# Shaping a nanobody against an AsnC-type protein

The target is an HTH asnC-type domain-containing protein, or possibly one domain of it: MDKFDWQIIQALQRNGRLTNQEIGDTIGLSASQCSRRRQVLEQKGIILGYTARILPQALGIQVMAMVHVNLSTHGAVSKQAFQDLIECEDQIQEAFSLSGDADYMLKVVAENLEQLSHFVTERLLACDFIGHIKSYIVLKNFKQTNQIMIKPKFS

The starting binder is a 124-residue nanobody: QVQLVESGGGLVQTGDSLRLSCAASGRTYIIVAMGWFRQAPGKERELVAAINFSSGKTYYADFAKGRFTISRDNAKNMLYLRMSSLKPEDTAVYYCAAARKSLYDYGPEDFDYWGQGTQVTVSS

Here is the predicted structure of the unmutated complex.
Amino acid sequence: MDKFDWQIIQALQRNGRLTNQEIGDTIGLSASQCSRRRQVLEQKGIILGYTARILPQALGIQVMAMVHVNLSTHGAVSKQAFQDLIECEDQIQEAFSLSGDADYMLKVVAENLEQLSHFVTERLLACDFIGHIKSYIVLKNFKQTNQIMIKPKFS
Amino acid sequence: QVQLVESGGGLVQTGDSLRLSCAASGRTYIIVAMGWFRQAPGKERELVAAINFSSGKTYYADFAKGRFTISRDNAKNMLYLRMSSLKPEDTAVYYCAAARKSLYDYGPEDFDYWGQGTQVTVSS
């Protein structure tokens, strides 16, 4: 990856709808040069894809919570069941294995507190392999970004 | 895989109540919604009721509103349909169905797993 590839990545992270001409005008490459470099970055799996960012409230999502989970049993069957649950539940936006007191942290969205309560009590706690849950309701979102603007080293 | 087995059907009279049960087994944690469908002779399979496991929201077909209640028991992996004020036009084979994805509309093609069905016959 060279300086031009990095500049393409920066531009696309800010606005994924930029045309190759628009990128080229900014960084000093032709549209065809940007197209070829962009295709290589996609083929190498450096650019993982493109998505739209949606205002959650426009879809009726009013609540977000950080849900800490401890499993009561840690066998391979229980871990697979938990992974299946994570994979299929659209209300779980992110899931992480943690070092520390909690085994996992889930970022959960819901329409309202009643739906969040149902999800925790009737979906998560209904699983016999989940031993303890601690929910932290997000009061305000100050910053949320998927952008990576840390400049890499070039050879 | 997921297996679904219905029970509780039978012959009843107009005005009677009946409770259908559906036992889910296998990889049940991949299921995010379940529903009941019915198919009368010569008709297409139609939704009766559905429940979203994540939200707890229920959906009922117009003919079922006020007469039928869908519910579940997560600890037992059971889905129920309580049918009251039954009419001859409710006569059908009732199927339990399960979906791997949250659904906005609940058509038969949106469900991934199906039971074998249980007959409900309502006499005059």
């Amino acid at each position: 990856m060279d300086k031009f590839d990095w500049q393409i990545i920066q531009a696309l992270q800010r606005n994924g709808r930029l045309t190759n001409q628009e990128i080229g005008d900014t960084i000093g490459l032709s549209a065809s040069q940007c197209s070829r470099r962009r295709q290589v970055l996609e083929q190498k799996g450096i650019i993982l894809g493109y998505t739209a960012r949606i205002l959650p409230q426009a879809l009726g999502i009013q609540v977000m919570a950080m849900v800490h989970v401890n499993l009561s049993t840690h066998g391979a069957v229980s871990k697979q069941a938990f992974q299946d649950l994570i994979e299929c539940e659209d209300q779980i936006q992110e899931a992480f294995s943690l070092s520390g007191d909690a085994d996992y942290m889930l970022k959960v969205v819901a329409e309202n507190l009643e739906q969040l309560s149902h999800f925790v009590t009737e979906r998560l706690l209904a699983c016999d392999f989940i031993g303890h849950i601690k929910s932290y309701i997000v009061l305000k979102n100050f910053k949320q970004t998927n952008q990576i603007m840390i400049k890499p080293k070039f050879s | 895989q997921v297996q679904l087995v219905e029970s509780g059907g039978g012959l009843v009279q107009t005005g009677d109540s009946l409770r259908l049960s559906c036992a889910a087994s296998g990889r049940t944690y991949i299921i995010v919604a379940m529903g009941w469908f019915r198919q009368a002779p010569g008709k297409e399979r139609e939704l009766v009721a559905a429940i979203n496991f994540s939200s707890g929201k229920t959906y009922y077909a117009d003919f079922a509103k006020g007469r039928f209640t869908i519910s579940r028991d997560n600890a037992k992996n059971m889905l129920y349909l309580r049918m009251s004020s039954l009419k001859p036009e409710d006569t059908a084979v009732y199927y339990c169905a399960a979906a791997r994805k949250s659904l906005y509309d609940y058509g038969p093609e949106d469900f991934d797993y199906w039971g074998q069905g249980t007959q409900v016959t309502v006499s005059s």

The target site includes the helical residues Ala81, Asp84, Leu85, Cys88, Gln115, His118, Phe119, Glu122 and Arg123, along with the loop residues Glu89, Asp90, Gln91, Glu111, Ala126, Cys127 and Phe129. Numbering runs sequentially along each chain and follows no antibody scheme.

All structures and binding effects described here come from computation, not from laboratory measurement. Each round makes replacements in the best design so far, the incumbent. We begin with a nanobody that cannot be placed on the target with confidence.

## Round 1: G56Q

Does G56Q, in the binder's CDR2 loop, outperform the incumbent at binding?

Prediction: No, they perform about alike.

Glutamine adds a polar side chain where glycine has none, but neither design settles into a reliable pose, so there are no contacts to compare. The starting design stays.

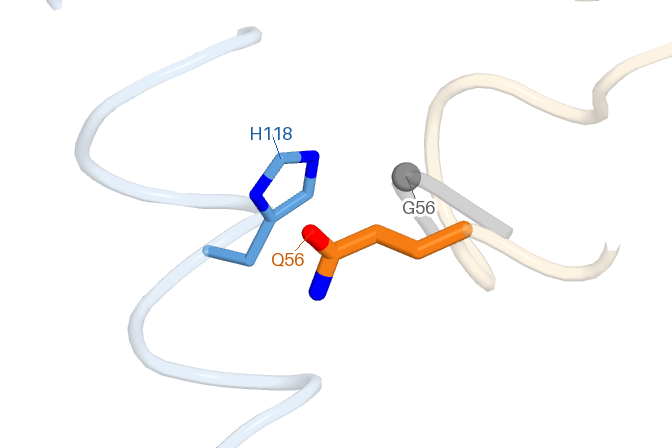
G56Q near target His118, with the old side chain in gray, the new one in orange and target residues in blue. The close-ups each come from a single predicted structure, whose polar contacts are dashed; the text follows the consensus of the predictions, so the two can differ.

## Round 2: G56Q and K57M

What does pairing G56Q with K57M do to the binder's affinity?

Prediction: It lowers it.

The pose remains uncertain. Since G56Q alone makes little difference, suspicion falls on the neighboring CDR2 replacement, which trades a positive charge for a neutral, hydrophobic side chain. Neither is kept.

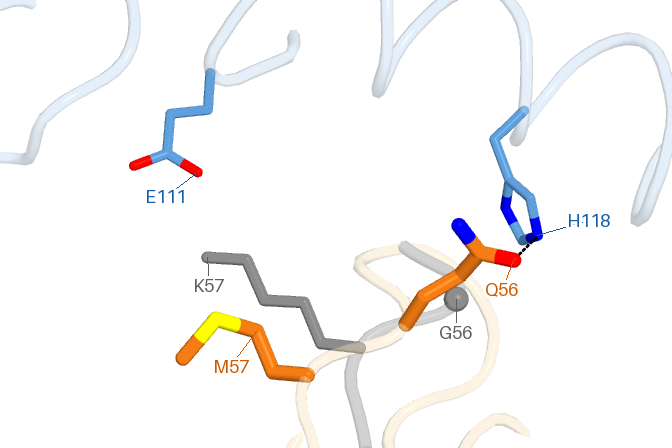
G56Q and K57M with target Glu111 and His118.

## Round 3: Y29L, F53Y and S54G

Would ordering Y29L, F53Y and S54G together give us a better binder?

Prediction: No, a worse one.

CDR1 loses an aromatic ring, while CDR2 gains a hydroxyl at 53 and loses one at 54. With no dependable placement before or after, contacts cannot explain the decline. The starting design remains the incumbent.

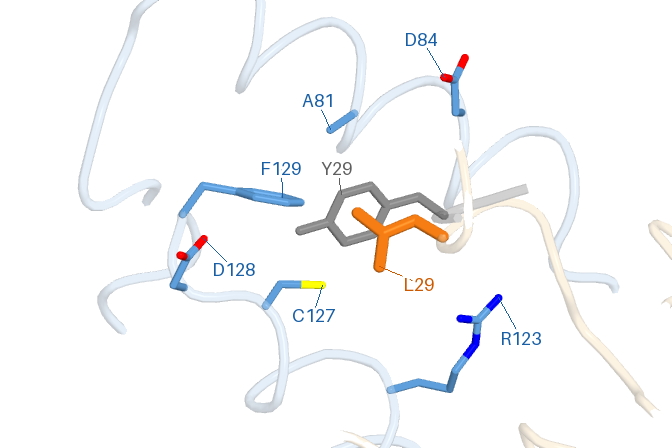
Y29L with target Ala81, Asp84, Arg123, Cys127, Asp128 and Phe129.

## Round 4: F53L and G56L

Does the variant with F53L and G56L show enhanced affinity?

Prediction: Yes, enhanced.

A well-defined pose now appears. The binder's Leu53 rests against target Arg123 and makes a backbone hydrogen bond to target His118, while Leu56 lies against that same histidine.

Leucine can cover the face of a ring or the hydrocarbon stem of an arginine, which may be why it suits this helix. The replacements arrive together, so neither earns sole credit, and both are carried forward.

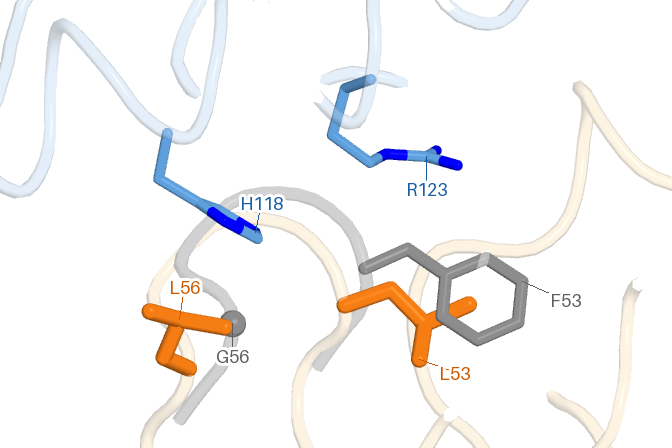
F53L and G56L with target His118 and Arg123.

## Round 5: S55L

Does S55L reduce the binder's affinity?

Prediction: No, affinity seems to increase.

In CDR2, Ser55 makes a backbone hydrogen bond to target Gln115. Leucine preserves it and adds side-chain packing against target Gln91 and Gln115. Glutamine is polar at its tip but has a nonpolar stem, so the gain plausibly comes from covering surface that serine cannot reach. Leu55 joins the incumbent.

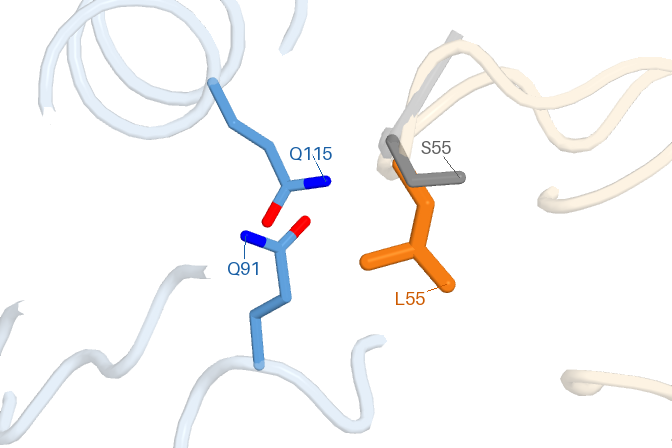
S55L with target Gln91 and Gln115.

## Round 6: L55R

If we make L55R, does binding suffer?

Prediction: No, it holds about steady.

Arginine keeps both the packing against target Gln91 and Gln115 and the backbone bond, presumably because its long stem can stand in for leucine. Elsewhere, the binder's framework residue Asn74 gains a hydrogen bond to the backbone of target Glu122, while Leu53 loses its contact with target Arg123. The incumbent keeps Leu55.

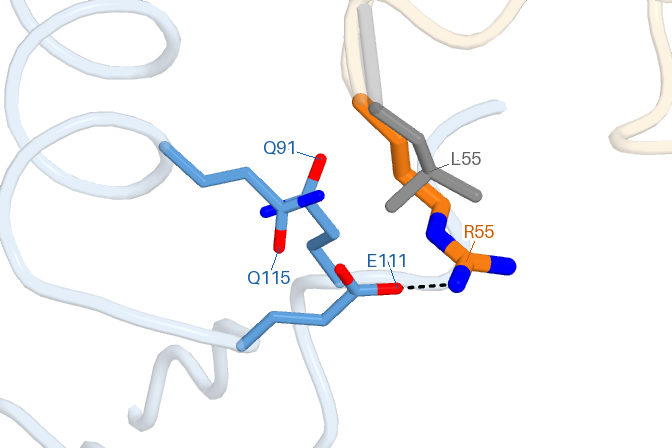
L55R with target Gln91, Glu111 and Gln115.

## Round 7: I30V, S54N and L56G

Does the combination of I30V, S54N and L56G outperform the incumbent?

Prediction: No, it underperforms by a wide margin.

In the incumbent, Ile30 of CDR1 sits against target Cys88, Ser54 hydrogen-bonds to target Glu89 and Arg123, and Leu56 covers target His118. The variant has no reliable pose.

Asparagine may be too large for serine's place, and glycine leaves no side chain to meet the histidine, but we cannot separate these effects. All three replacements are discarded.

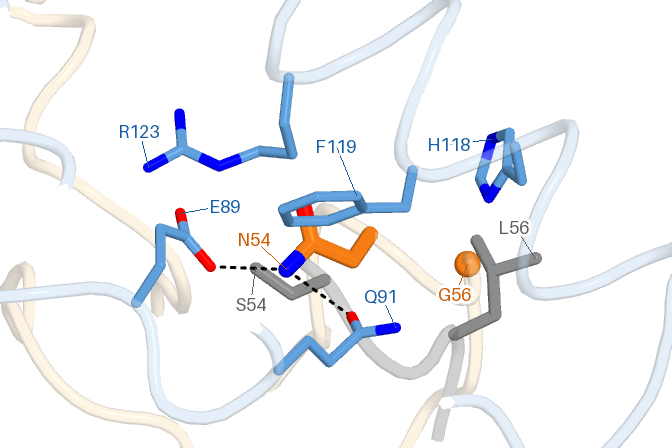
S54N and L56G with target Glu89, Gln91, His118, Phe119 and Arg123.

## Round 8: I30V, L55R and L56N

What do I30V, L55R and L56N together do to affinity?

Prediction: They raise it.

Val30 still meets target Cys88, and Asn56 takes over leucine's contact with target His118, so position 56 need not be hydrophobic. Arg55 stays against target Gln91 and Gln115, giving up the backbone bond but forming a salt bridge with target Asp90. As in round 6, the binder's Asn74 bonds to the backbone of target Glu122 and Leu53 leaves target Arg123.

The salt bridge is a tempting explanation, but L55R alone neither forms it nor improves the prediction. Credit goes to the combination, which becomes the incumbent.

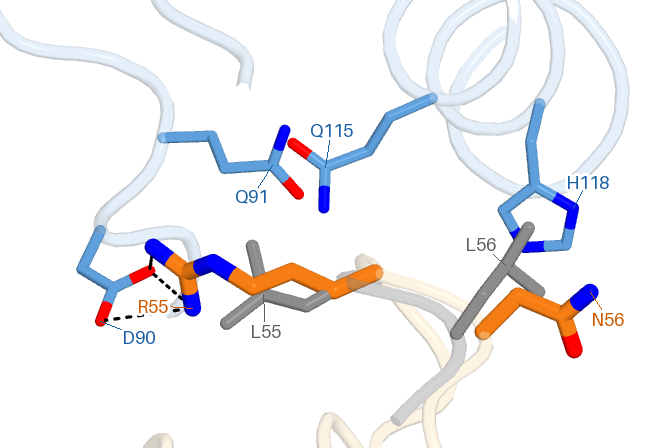
L55R and L56N with target Asp90, Gln91, Gln115 and His118.

## Round 9: L53V

Would ordering L53V give us a better binder than we have now?

Prediction: No, a worse binder.

The backbone hydrogen bond from binder position 53 to target His118 survives, and the binder's Tyr29 even gains one to target Arg123. These contacts do not explain the drop. Valine is shorter and branches closer to the backbone, which might suit CDR2 less well. Leu53 stays.

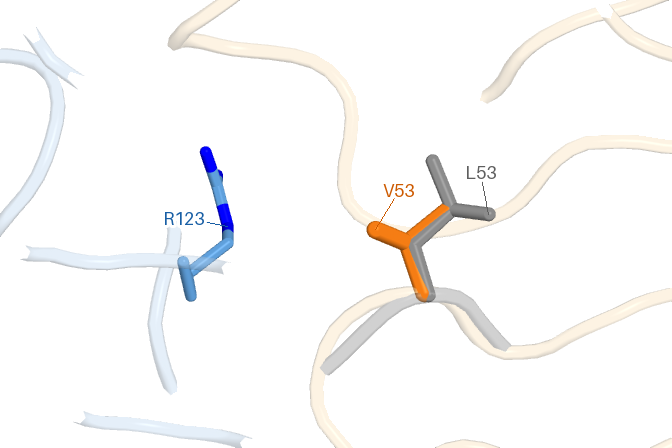
L53V with target Arg123.

## Round 10: R100K, K101R and Y104P

Does the CDR3 variant with R100K, K101R and Y104P show enhanced affinity?

Prediction: No, affinity is comparable.

Position 100 only grazes target Cys88, whether it holds arginine or lysine. Position 101 goes from no lasting contact to brushing the same cysteine, and 104 makes no lasting contact in either form. The binder's Leu53 regains its packing with target Arg123.

These positions are peripheral and the swaps preserve charge, which probably explains the tolerance. The incumbent is unchanged.

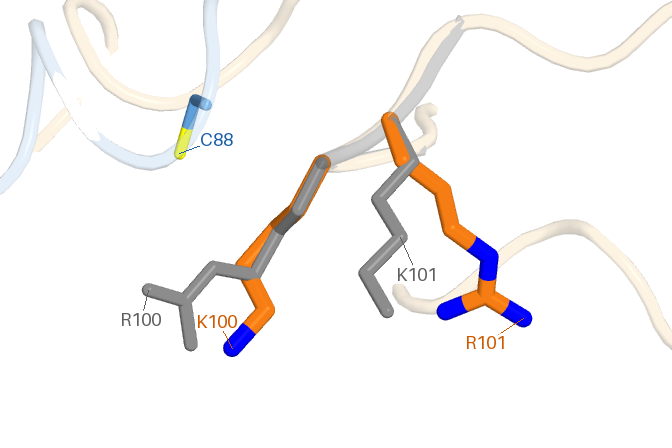
R100K and K101R with target Cys88.

## Round 11: Y29D and N56E

Do Y29D and N56E reduce the binder's affinity?

Prediction: Yes, affinity seems to fall sharply.

The incumbent's Tyr29 nestles against target Ala81 and Phe129, and its Asn56 against target His118. With acids at both positions, the binder can no longer be placed confidently.

Aspartate is a poor substitute for a ring on a nonpolar patch, and added negative charge may be unwelcome at a site rich in acids. Either replacement could be responsible, and neither is kept.

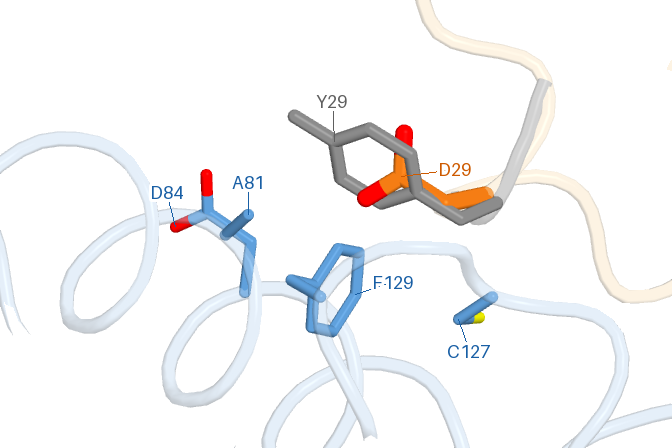
Y29D, with the variant laid onto the earlier design's pose, beside target Ala81, Asp84, Cys127 and Phe129.

## Round 12: N56K, R100N and S102D

If we make N56K, R100N and S102D, does binding suffer?

Prediction: Yes, it suffers badly.

The pose becomes uncertain again. In the incumbent, Asn56 meets target His118, Arg100 skims target Cys88, and Ser102 of CDR3 hydrogen-bonds to target Asp90.

Aspartate at 102 would face another aspartate, making repulsion a reasonable guess, although the other replacements may contribute. The incumbent stands.

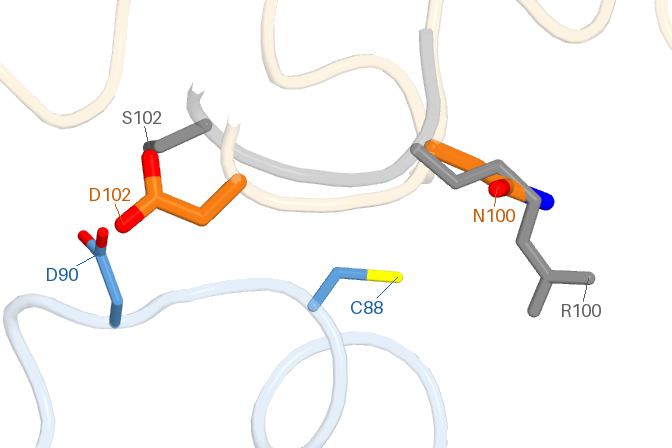
S102D and R100N, with the variant laid onto the earlier design's pose, beside target Cys88 and Asp90.

## Round 13: R27K, S54E, R55T and N56S

Does a variant with R27K, S54E, R55T and N56S outperform the incumbent?

Prediction: No, it falls far behind.

The incumbent's Arg27, in CDR1, forms a salt bridge with target Asp84. Its Ser54 lies against target Phe119 while bonding to target Glu89 and Arg123, and Arg55 and Asn56 reach target Asp90 and His118 respectively.

The variant has no trustworthy pose. Glutamate at 54 could crowd this spot and repel Glu89, while the shorter side chains at 55 and 56 may miss their partners. None is carried forward.

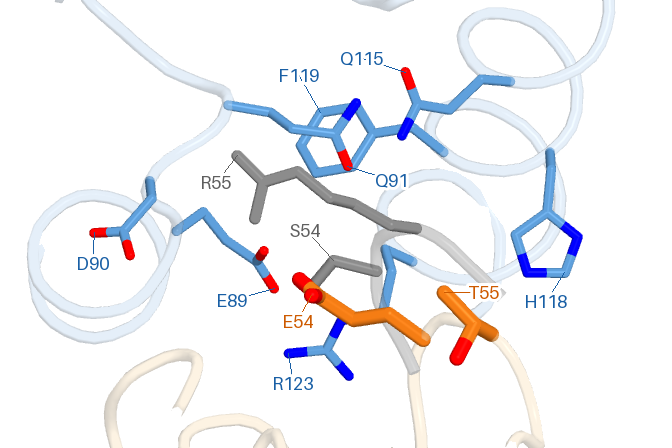
S54E and R55T with target Glu89, Asp90, Gln91, Gln115, His118, Phe119 and Arg123.

## Round 14: V30I and N56G

What do V30I and N56G do to affinity?

Prediction: They lower it greatly.

Here a pose survives, so we can see what loosens. Gly56 hardly reaches target His118, and Ile30 only brushes target Asp84 and Cys88. The binder's Ser54 loses its bond to target Arg123 and Arg55 its salt bridge to target Asp90, although Tyr29 picks up contact with Asp84.

Earlier incumbents accommodate Ile30, so glycine is the likelier culprit, perhaps because it removes packing and makes CDR2 more flexible. Both replacements are dropped.

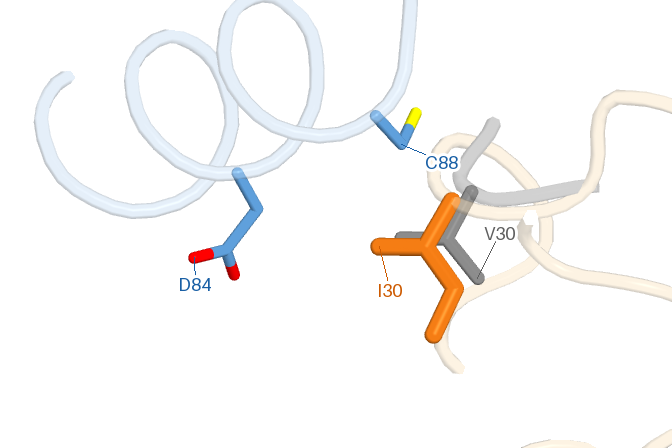
V30I with target Asp84 and Cys88.

## Round 15: V30Q, R55S and S102L

Would ordering V30Q, R55S and S102L give us a better binder?

Prediction: No, a much worse one.

No reliable pose remains. Glutamine puts a longer, polar side chain where Val30 meets target Cys88. Serine at 55 gives up arginine's charge and its reach toward target Gln91 and Gln115, and leucine at 102 has no hydroxyl. Both side chains that engage target Asp90 thus vanish together, which may contribute. We keep the incumbent.

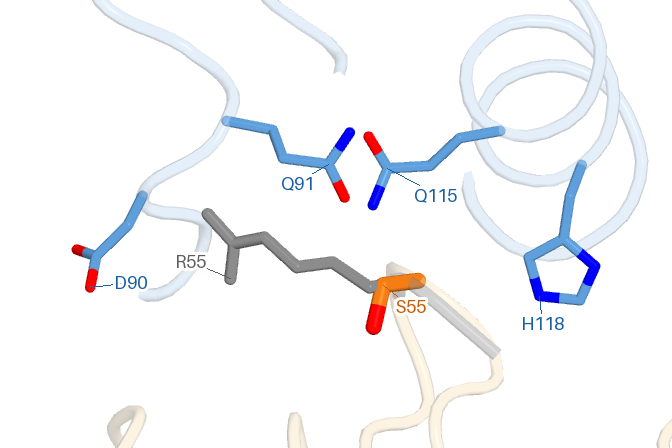
R55S with target Asp90, Gln91, Gln115 and His118.

## Round 16: Y29F, R55Y, R100M and S102Y

Does the variant with Y29F, R55Y, R100M and S102Y show enhanced affinity?

Prediction: No, it is greatly diminished.

Phe29 extends its packing from target Ala81 and Phe129 to Leu85 and Cys127. Tyr55 keeps target Gln91 and Gln115 and gains a backbone bond to the latter, but loses the salt bridge to target Asp90. Tyr102 leans on Asp90 in place of serine's hydrogen bond, and Met100, like arginine, only grazes target Cys88.

Elsewhere, the binder's Leu53 and Asn74 gain packing with target Arg123 and Glu122 respectively. However, Leu53 loses its bond to target His118, and Ser54 loses its hold on target Phe119 and Arg123. The added packing apparently cannot repay the lost polar contacts, and the set is rejected.

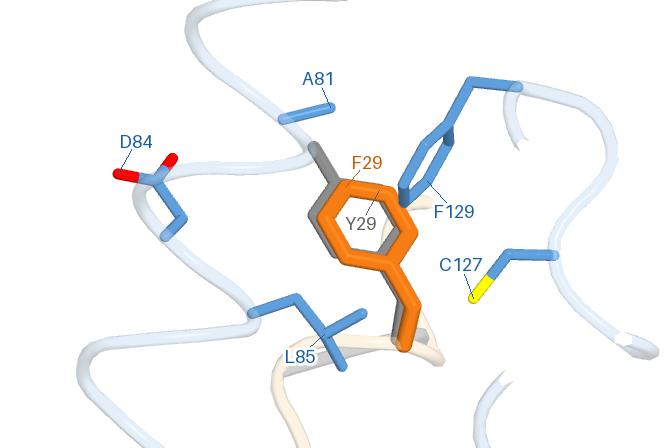
Y29F with target Ala81, Asp84, Leu85, Cys127 and Phe129.

## Round 17: Y29F, V30I, N52D and G107L

Do Y29F, V30I, N52D and G107L reduce the binder's affinity?

Prediction: No, affinity seems to increase.

Phe29 keeps tyrosine's contacts with target Ala81 and Phe129 and adds a backbone hydrogen bond to target Arg123. Ile30, like valine, rests on target Cys88. The binder's Arg55 regains its backbone bond to target Gln115, while Ser102 loses its bond to target Asp90.

Positions 52 in CDR2 and 107 in CDR3 make no lasting target contact before or after, so any effect of theirs is probably indirect. Y29F and V30I each also appear in a losing variant, and no replacement here can claim the gain alone. All four are kept.

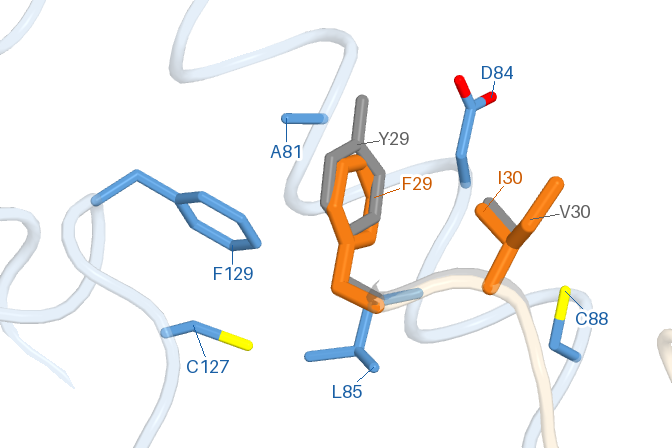
Y29F and V30I with target Ala81, Asp84, Leu85, Cys88, Cys127 and Phe129.

## What this target wants from a binder

The best design overall is the round 17 variant: QVQLVESGGGLVQTGDSLRLSCAASGRTFIIVAMGWFRQAPGKERELVAAIDLSRNKTYYADFAKGRFTISRDNAKNMLYLRMSSLKPEDTAVYYCAAARKSLYDYLPEDFDYWGQGTQVTVSS

It differs from the start by Y29F, N52D, F53L, S55R, G56N and G107L. It has a confidently modelled interface and is predicted to bind far better than the starting nanobody.

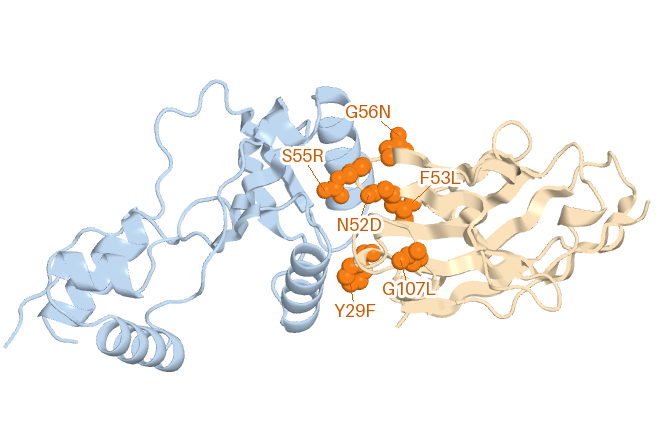
The whole final complex, with the target in pale blue, the binder in pale orange and side chains that differ from the start as orange spheres.

The predictions favor an interface carried by CDR1 and CDR2. In CDR1, they favor an aromatic ring at 29 against target Ala81 and Phe129, and isoleucine or valine at 30, which joins Val32 against target Cys88. The binder's Arg27 pairs with target Asp84, and the backbones of Phe29 and Ile31 bond to target Arg123.

In CDR2, they favor leucine over valine at 53 and a small serine at 54, bonded to target Glu89 and Arg123. Position 55 does well with leucine or arginine against target Gln91 and Gln115, and position 56 with leucine or asparagine against target His118. The binder's Lys57 pairs with target Glu111, and framework Asn74 bonds to target Glu122. CDR3 positions 100, 101 and 104 appear more forgiving.

The predictions disfavor glycine at 56, short side chains at 55, loss of Ser54 or the charge at 57, and new acids at contact positions such as 29, 54, 56 and 102. Most of these warnings come from combined replacements, so they remain inferences. Overall, the computed results favor added packing that leaves the hydrogen bonds around target His118 and Arg123 intact.